Tuning a nanobody against Osmia odorant-binding protein 5

The starting design was a nanobody that sat against a largely helical, acidic surface of odorant-binding protein 5 from Osmia, using all three CDR loops. Every structure and binding change described here came from computation, with nothing measured at the bench.

Target sequence: MAVAINAEPDDVYLDLMKDQLIHCAKKNGLTEKTPKEIFYNELERGEEKASCLVECTMKLRSFIKDSKINLDNVQEFLKIVHADEPDLLKQKQKTAVDCFDKVKDIDGCKMAFSYVKCFMEN

Starting nanobody: QVQLQESGGGLVQAGGSLRLSCAVSGSSSYYLTMGWYRQAPGKQREFVASIKQFGSTNYRDSVKGRFTISRDNAKNTVYLQMNSLKPEDTAVYYCNALRKQSRGGTGSQNYWGQGTQVTVSS

Predicted complex (target, then binder):
Amino acid sequence: MAVAINAEPDDVYLDLMKDQLIHCAKKNGLTEKTPKEIFYNELERGEEKASCLVECTMKLRSFIKDSKINLDNVQEFLKIVHADEPDLLKQKQKTAVDCFDKVKDIDGCKMAFSYVKCFMEN
Amino acid sequence: QVQLQESGGGLVQAGGSLRLSCAVSGSSSYYLTMGWYRQAPGKQREFVASIKQFGSTNYRDSVKGRFTISRDNAKNTVYLQMNSLKPEDTAVYYCNALRKQSRGGTGSQNYWGQGTQVTVSS
């Protein structure tokens, strides 16, 4: 897939999860909103609400199974997204593993949010 | 196009406090890694503090415990609360915004404000 020219700074991961974000937010009228708007509006309402939006979204993408991060599915997703970027892929795969280790002792919505926060900020 | 405008600088006696503000336009500050840097005459610009899009903060060791970076998304403004100021904190303070892309390449961008002078007298 060609990189979009003149695209706003994006979060390609949130863009690929728009349908899941809309479903998990349980609100009407979000089709016109960007994935960033959907996610960050919930985060402004409180971390707890954003955490459960993240968990729901990750479950629909099969990134969470049996109350744990499904690292194999996360890694496969990263391979698809970064197929043309082997050095960045390696970096993101390492981050995915490191962040998995950091959330091993928590669960539920908090685990999901902590994982995404770790992965997106590193 | 992200634009940054600093304010709140001035002259203050050692031991005093100042709060710097950085008004952000052209994007929500919530989508950005925001930071403060400073440059004293004859010296290189140095990192002071940062706050990532999910709230993680980082500080230069010499300001830890005295300076606090924060963000008010409703006002689209980033703050640097500077307490227990010392003469060596005298510098021009610059607001910085980093817009990262999930993919590599030329999409990541740094934006800088014009700076605000902070002078700490003994």

Numbering runs sequentially along each chain, without an antibody scheme. In the starting pose, CDR1 rested on the target helix around Y40. CDR2 set F54 among mostly hydrophobic target side chains and hydrogen bonded to the target's E121, while CDR3 stretched between target residues P9 to Y13 and E85. All mutations below were in the nanobody.

1. The first round tried S56N, replacing a CDR2 serine that hydrogen bonded to the target's E121. Predicted binding was greatly reduced from that of the starting design, and the variant had no reliable pose. A short hydroxyl side chain probably fitted this carboxylate in a way the longer amide could not.

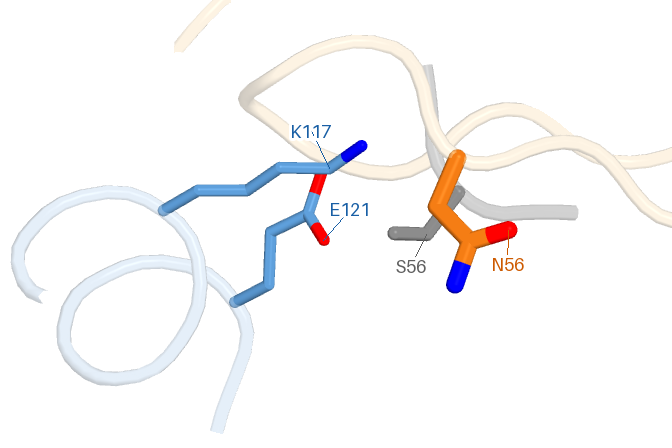
S56N near target K117 and E121, with the old side chain in gray, the new one in orange and target residues in blue. The close-ups each come from a single predicted structure, whose polar contacts are dashed; the text goes by what most predictions agree on, which may be fewer bonds.

2. S28P/Q101K/S102Y changed a CDR1 serine with no steady contact and two CDR3 residues that hydrogen bonded to the backbone of target D10. S102 also bonded to the target's V12 backbone and lay against D11 and Y13. The set was predicted to be harmful. Its placement was too uncertain to show which mutation mattered.

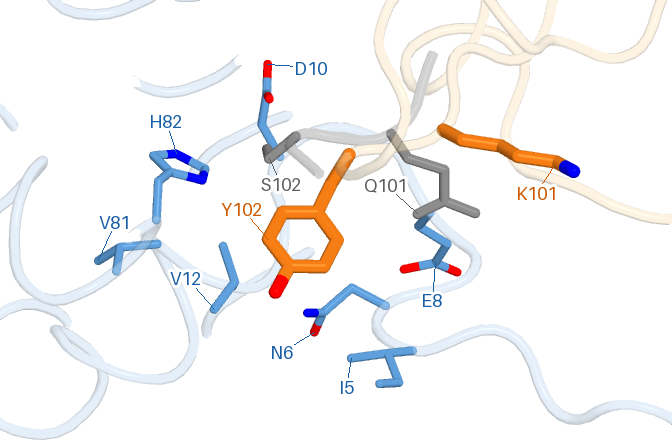
S102Y and Q101K, with target residues including E8, D10 and V12.

3. Q53F/Q101Y/S102R altered the same CDR3 pair along with Q53 in CDR2, which only grazed the target's Y40, M120 and E121. Predicted binding fell sharply, and no trustworthy pose emerged. Three larger side chains at once may have been too much to accommodate.

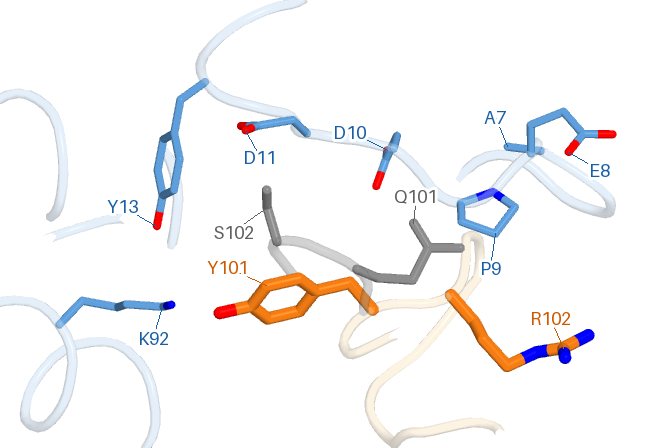
Q101Y and S102R laid onto the earlier pose, near target D10, D11 and Y13.

4. Q53S/Q101E/S102Y/T106Y revisited those three positions and added CDR3's T106, which had no consistent partner. This was predicted to be very harmful, and the new contacts could not be established. A glutamate near the target's acidic E8, D10 and D11 could have been repelled, though it was not tested alone.

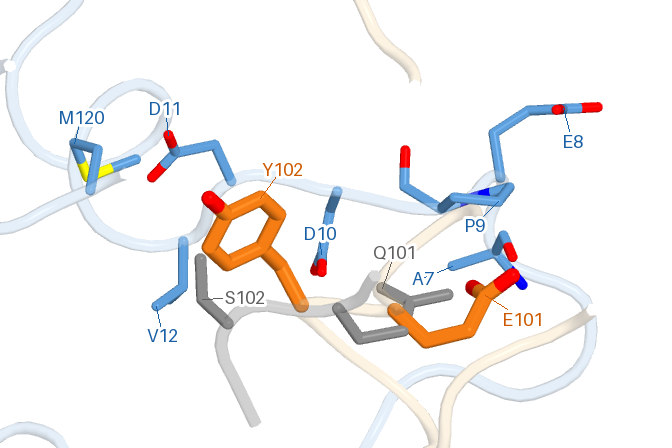
S102Y and Q101E overlaid on the earlier pose, beside target E8, D10 and D11.

5. Next came F54P/G55S/R99V. F54 had nestled among the target's F39, F113, V116, K117, M120 and E121, the backbones of F54 and G55 had bonded to E121, and R99 had leaned on target P9. Predicted binding was much reduced, with no dependable pose. Proline has neither an aromatic ring nor a backbone NH, so it plausibly disturbed both packing and hydrogen bonding.

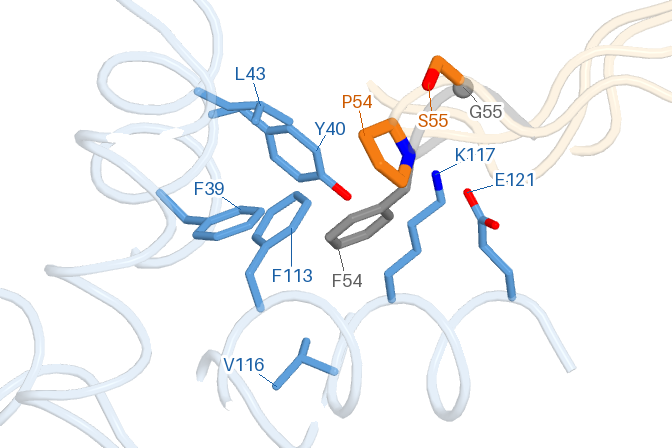
F54P and G55S laid onto the earlier pose, among target F39, F113, V116 and E121.

6. In Y31F/G55H/R103H, the outgoing tyrosine had touched target K36 and Y40, the glycine had bonded to target E121, and the arginine had formed a salt bridge with target E85. Predicted binding was essentially unchanged, so the starting design remained the running best. In a shifted pose, F31 kept K36, H55 kept the backbone bond and added a hydrogen bond to target E44, and H103 settled against target V12 and V81. New hydrogen bonds, including ones from the nanobody's Q53 and N73, may have offset the loss of the salt bridge and of Q101's bond to target D10.

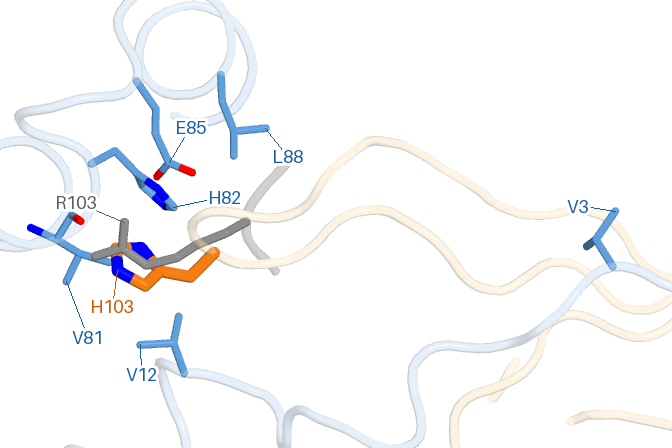
R103H with target V12, V81, H82 and E85.

7. Y31F/F54N/R103L/G104A involved all three loops: Y31 on the target's K36 and Y40, F54 in its hydrophobic patch, and the R103 and G104 pair on target E85. The combination was predicted to be strongly harmful and could not be placed reliably. Putting a small polar residue in that patch was one likely cost.

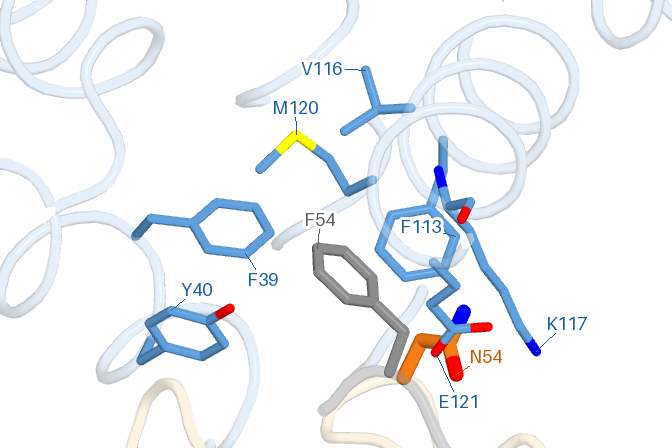
F54N overlaid on the earlier pose, with target F39, F113, V116 and M120.

8. S102Y/R103L/G104V replaced the CDR3 stretch that held the target's D10 to Y13 segment and E85. Predicted binding was reduced, and the pose was uncertain. Hydrophobic replacements may have suited these largely polar contacts poorly.

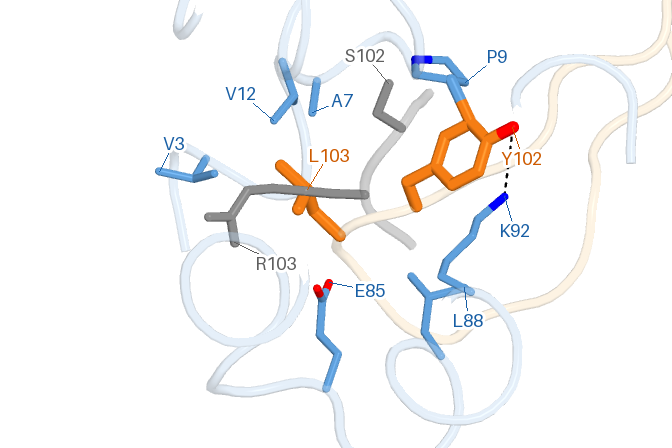
S102Y and R103L near target P9, V12, E85 and L88.

9. Y30V shortened a CDR1 residue that rested on the target's Y40 and L43. This single mutation was predicted to be harmful. No clear pose resulted, but valine was probably too short to cover the surface that tyrosine had reached.

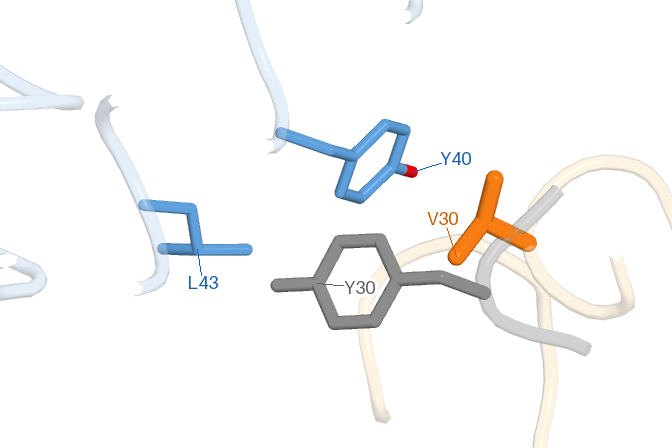
Y30V beside target Y40 and L43.

10. S102R/G104M/G105A was also made on the starting design, where S102 held the target's D10 to Y13 segment, G104 bonded through its backbone to target E85, and G105 had no steady partner. Predicted binding improved, and this became the running best. The pose shifted: R102 lay against target N6 and E8, M104 kept the E85 bond while packing against target V3 and I5, and A105 brushed N6. Elsewhere, Y30 gained a hydrogen bond to target E44, K52 moved its bond from target E121 to N122, and Y31 left target K36 and Y40. Fuller coverage of the target's N-terminal stretch may explain the gain, although no one mutation could be credited.

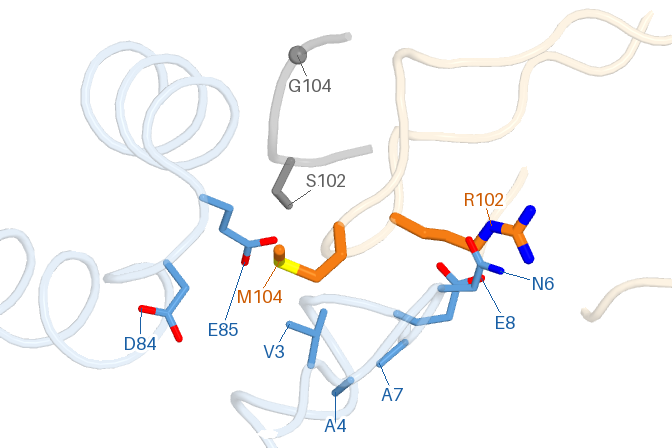
S102R and G104M near target V3, N6, E8 and E85, with the old binder laid onto the new pose.

11. Q101K/R102Y/A105S started from that new design, in which Q101 touched target L88, R102 touched target N6 and E8, and A105 grazed N6. Predicted binding dropped steeply, leaving no credible pose. Removing a positive charge near E8 may have contributed.

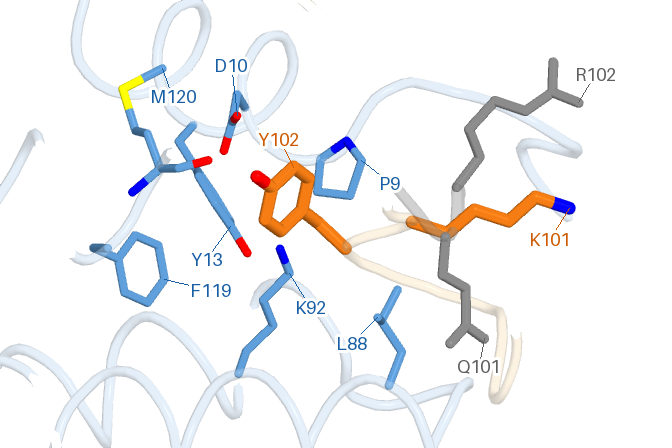
R102Y and Q101K laid onto the earlier pose, with target P9, D10, L88 and K92.

12. F54I/Q101M/R102K/R103H changed the same two CDR3 residues, the well-packed F54, and R103. That arginine now bonded to the target backbone at N6, A7 and V81 and paired with E85. The set was predicted to be very harmful. With no reliable pose the cause stayed unclear, but histidine lacks arginine's reach and dependable charge, and beta-branched isoleucine may have fitted poorly at 54.

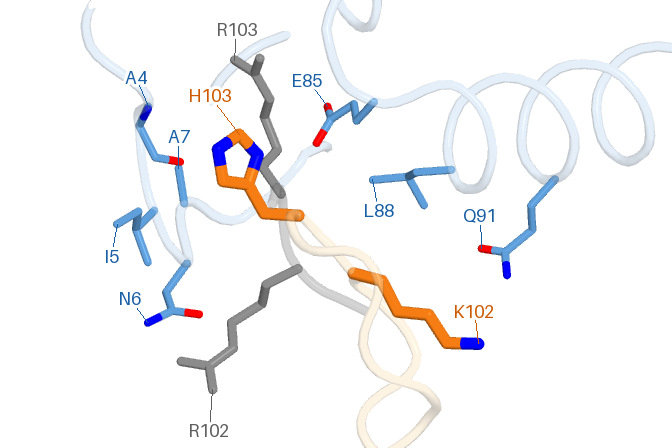
R103H and R102K overlaid on the earlier pose, near target N6, A7 and E85.

13. Q101R alone replaced the glutamine lying against the target's L88. Predicted binding was reduced. The arginine only skimmed target P9, D87 and L88, so it apparently gave up packing without gaining a salt bridge.

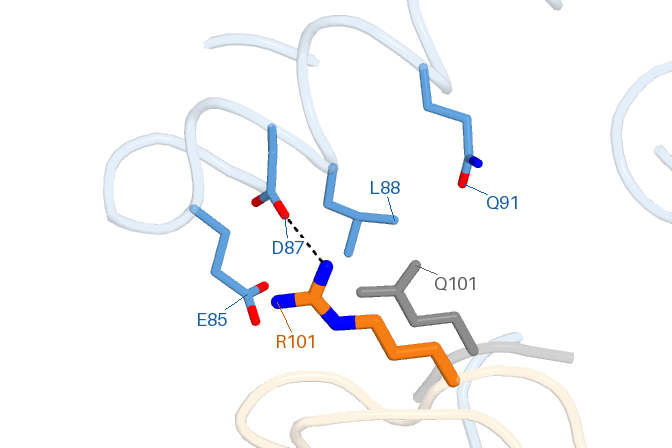
Q101R with target E85, D87, L88 and Q91.

14. Y30F/F54L/S56T/Q101R combined that mutation with three others. Y30 had lain on target Y40 and hydrogen bonded to N41 and E44, F54 had contacted target Y40, L43, K117, M120 and E121, and S56 had bonded to E121. Together they were predicted to be helpful, and all four entered the running best. F30 kept Y40, L54 kept all its partners except Y40, and T56 preserved the E121 bonds, consistent with a need for a hydroxyl there. R101 now packed against target D87 and L88, and R103 gained a salt bridge to target D84. Since Q101R alone had been unfavorable, its companions presumably changed its fit or outweighed its cost.

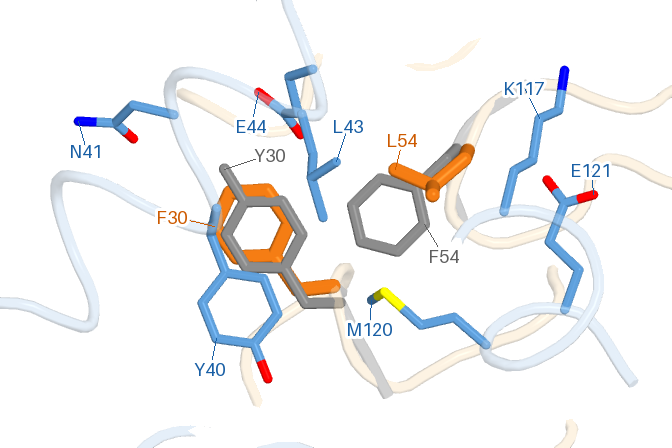
F54L and Y30F among target Y40, L43, E44, M120 and E121.

15. S29L/L54F/L98E/T106P restored phenylalanine where leucine touched target L43, K117, M120 and E121, and changed three residues without steady contacts. Predicted binding improved, and the set was carried forward. F54 added the target's Y40 and E44, while L29, E98 and P106 still had no regular partners. R101 lost target D87, and R103 lost its bond to target V81. The broader ring was a plausible reason for the gain, but effects of the other mutations on loop shape could not be excluded.

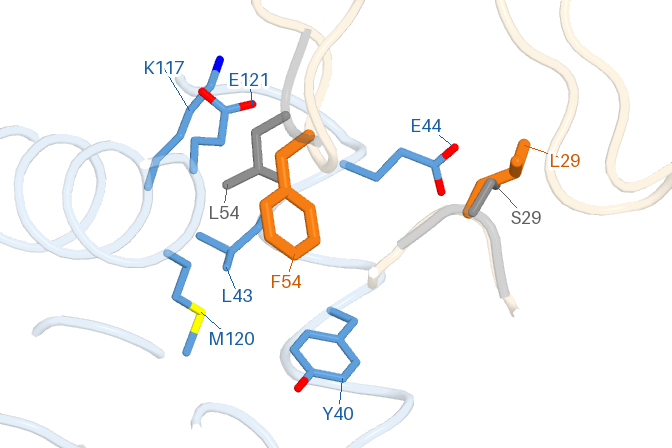
L54F and S29L, with target Y40, L43, E44 and M120.

16. F30R exchanged a ring that by then lay against the target's Y40 and E44. The mutation was predicted to be helpful and joined the running best. R30 still packed against Y40 and formed salt bridges with target E37 and E44. Its long chain and charged tip likely suited this acidic helix face well enough to outweigh two losses, Y31's contact with target Y40 and N73's bond to target E44.

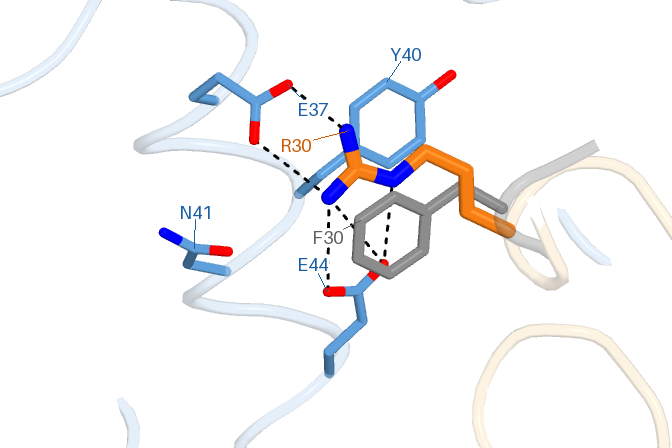
F30R beside target E37, Y40, N41 and E44.

17. Y31R/F54M/R101H replaced a tyrosine now resting on target E8 and hydrogen bonded to D11, the central CDR2 ring, and the arginine on target L88. Predicted binding was greatly reduced. R31 formed a salt bridge with D11 but came close to the target's positive K36. M54 traded target Y40 and E44 for F113, and H101 kept L88 while bonding to target Q91. Charge repulsion may have contributed, along with the loss of R30's bridge to target E37 and Q53's bond to target M120.

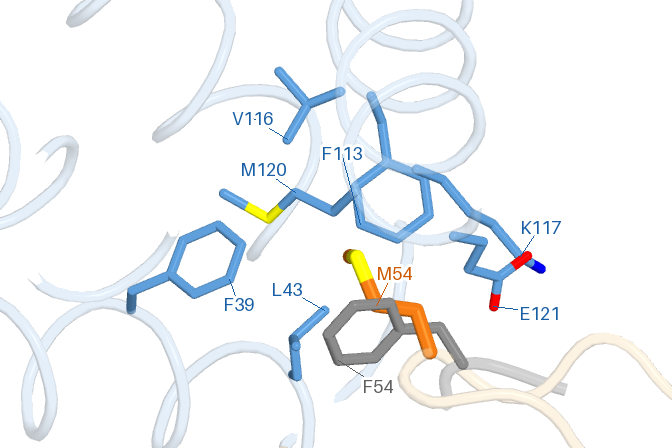
F54M among target L43, F113, K117, M120 and E121.

18. A105V enlarged a CDR3 residue that only just reached the target's N6. It was predicted to be harmless but no real gain, and was not kept. Valine packed against N6 while R103 lost contact with target P9, perhaps an even trade.

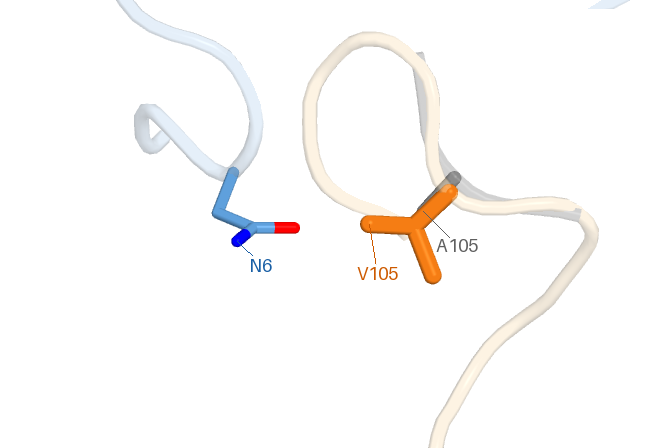
A105V next to target N6.

The best design overall came from round 16, with predicted binding greatly improved over the start and a confidently modelled interface. It carried S29L/Y30R/S56T/L98E/Q101R/S102R/G104M/G105A/T106P.

Final nanobody: QVQLQESGGGLVQAGGSLRLSCAVSGSSLRYLTMGWYRQAPGKQREFVASIKQFGTTNYRDSVKGRFTISRDNAKNTVYLQMNSLKPEDTAVYYCNAERKRRRMAPGSQNYWGQGTQVTVSS

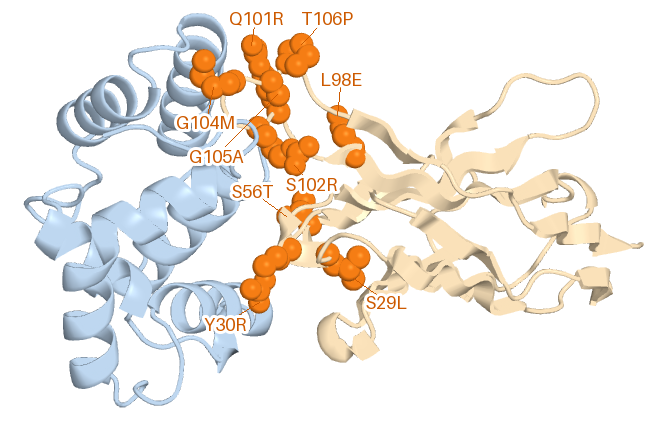
The final complex, with the target in pale blue, the nanobody in pale orange and side chains that differ from the start as orange spheres.

For this target, the predictions favored well-placed positive charges around a hydrophobic anchor. Position 30 did best with arginine, which covered the target's Y40 and reached E37 and E44. In CDR2 they favored phenylalanine at 54, with leucine workable, and a small hydroxyl side chain at 56, while the backbone of 54 to 56 held target E121. In CDR3, the favored arrangement had R103 pairing with target D84 and E85, flanked by R102 and M104 along the target's N-terminal stretch, though those two neighbours entered the design together.

The clearest things to avoid were valine at 30 and asparagine at 56. Proline, asparagine, isoleucine or methionine at 54 and tyrosine at 102 appeared only in unfavorable combinations, which is weaker evidence. Positive charge alone was not enough: Q101R by itself reduced predicted binding, and arginine at 31 ran close to the target's K36, so the predictions favored adding it where an acidic partner was in reach and packing was preserved.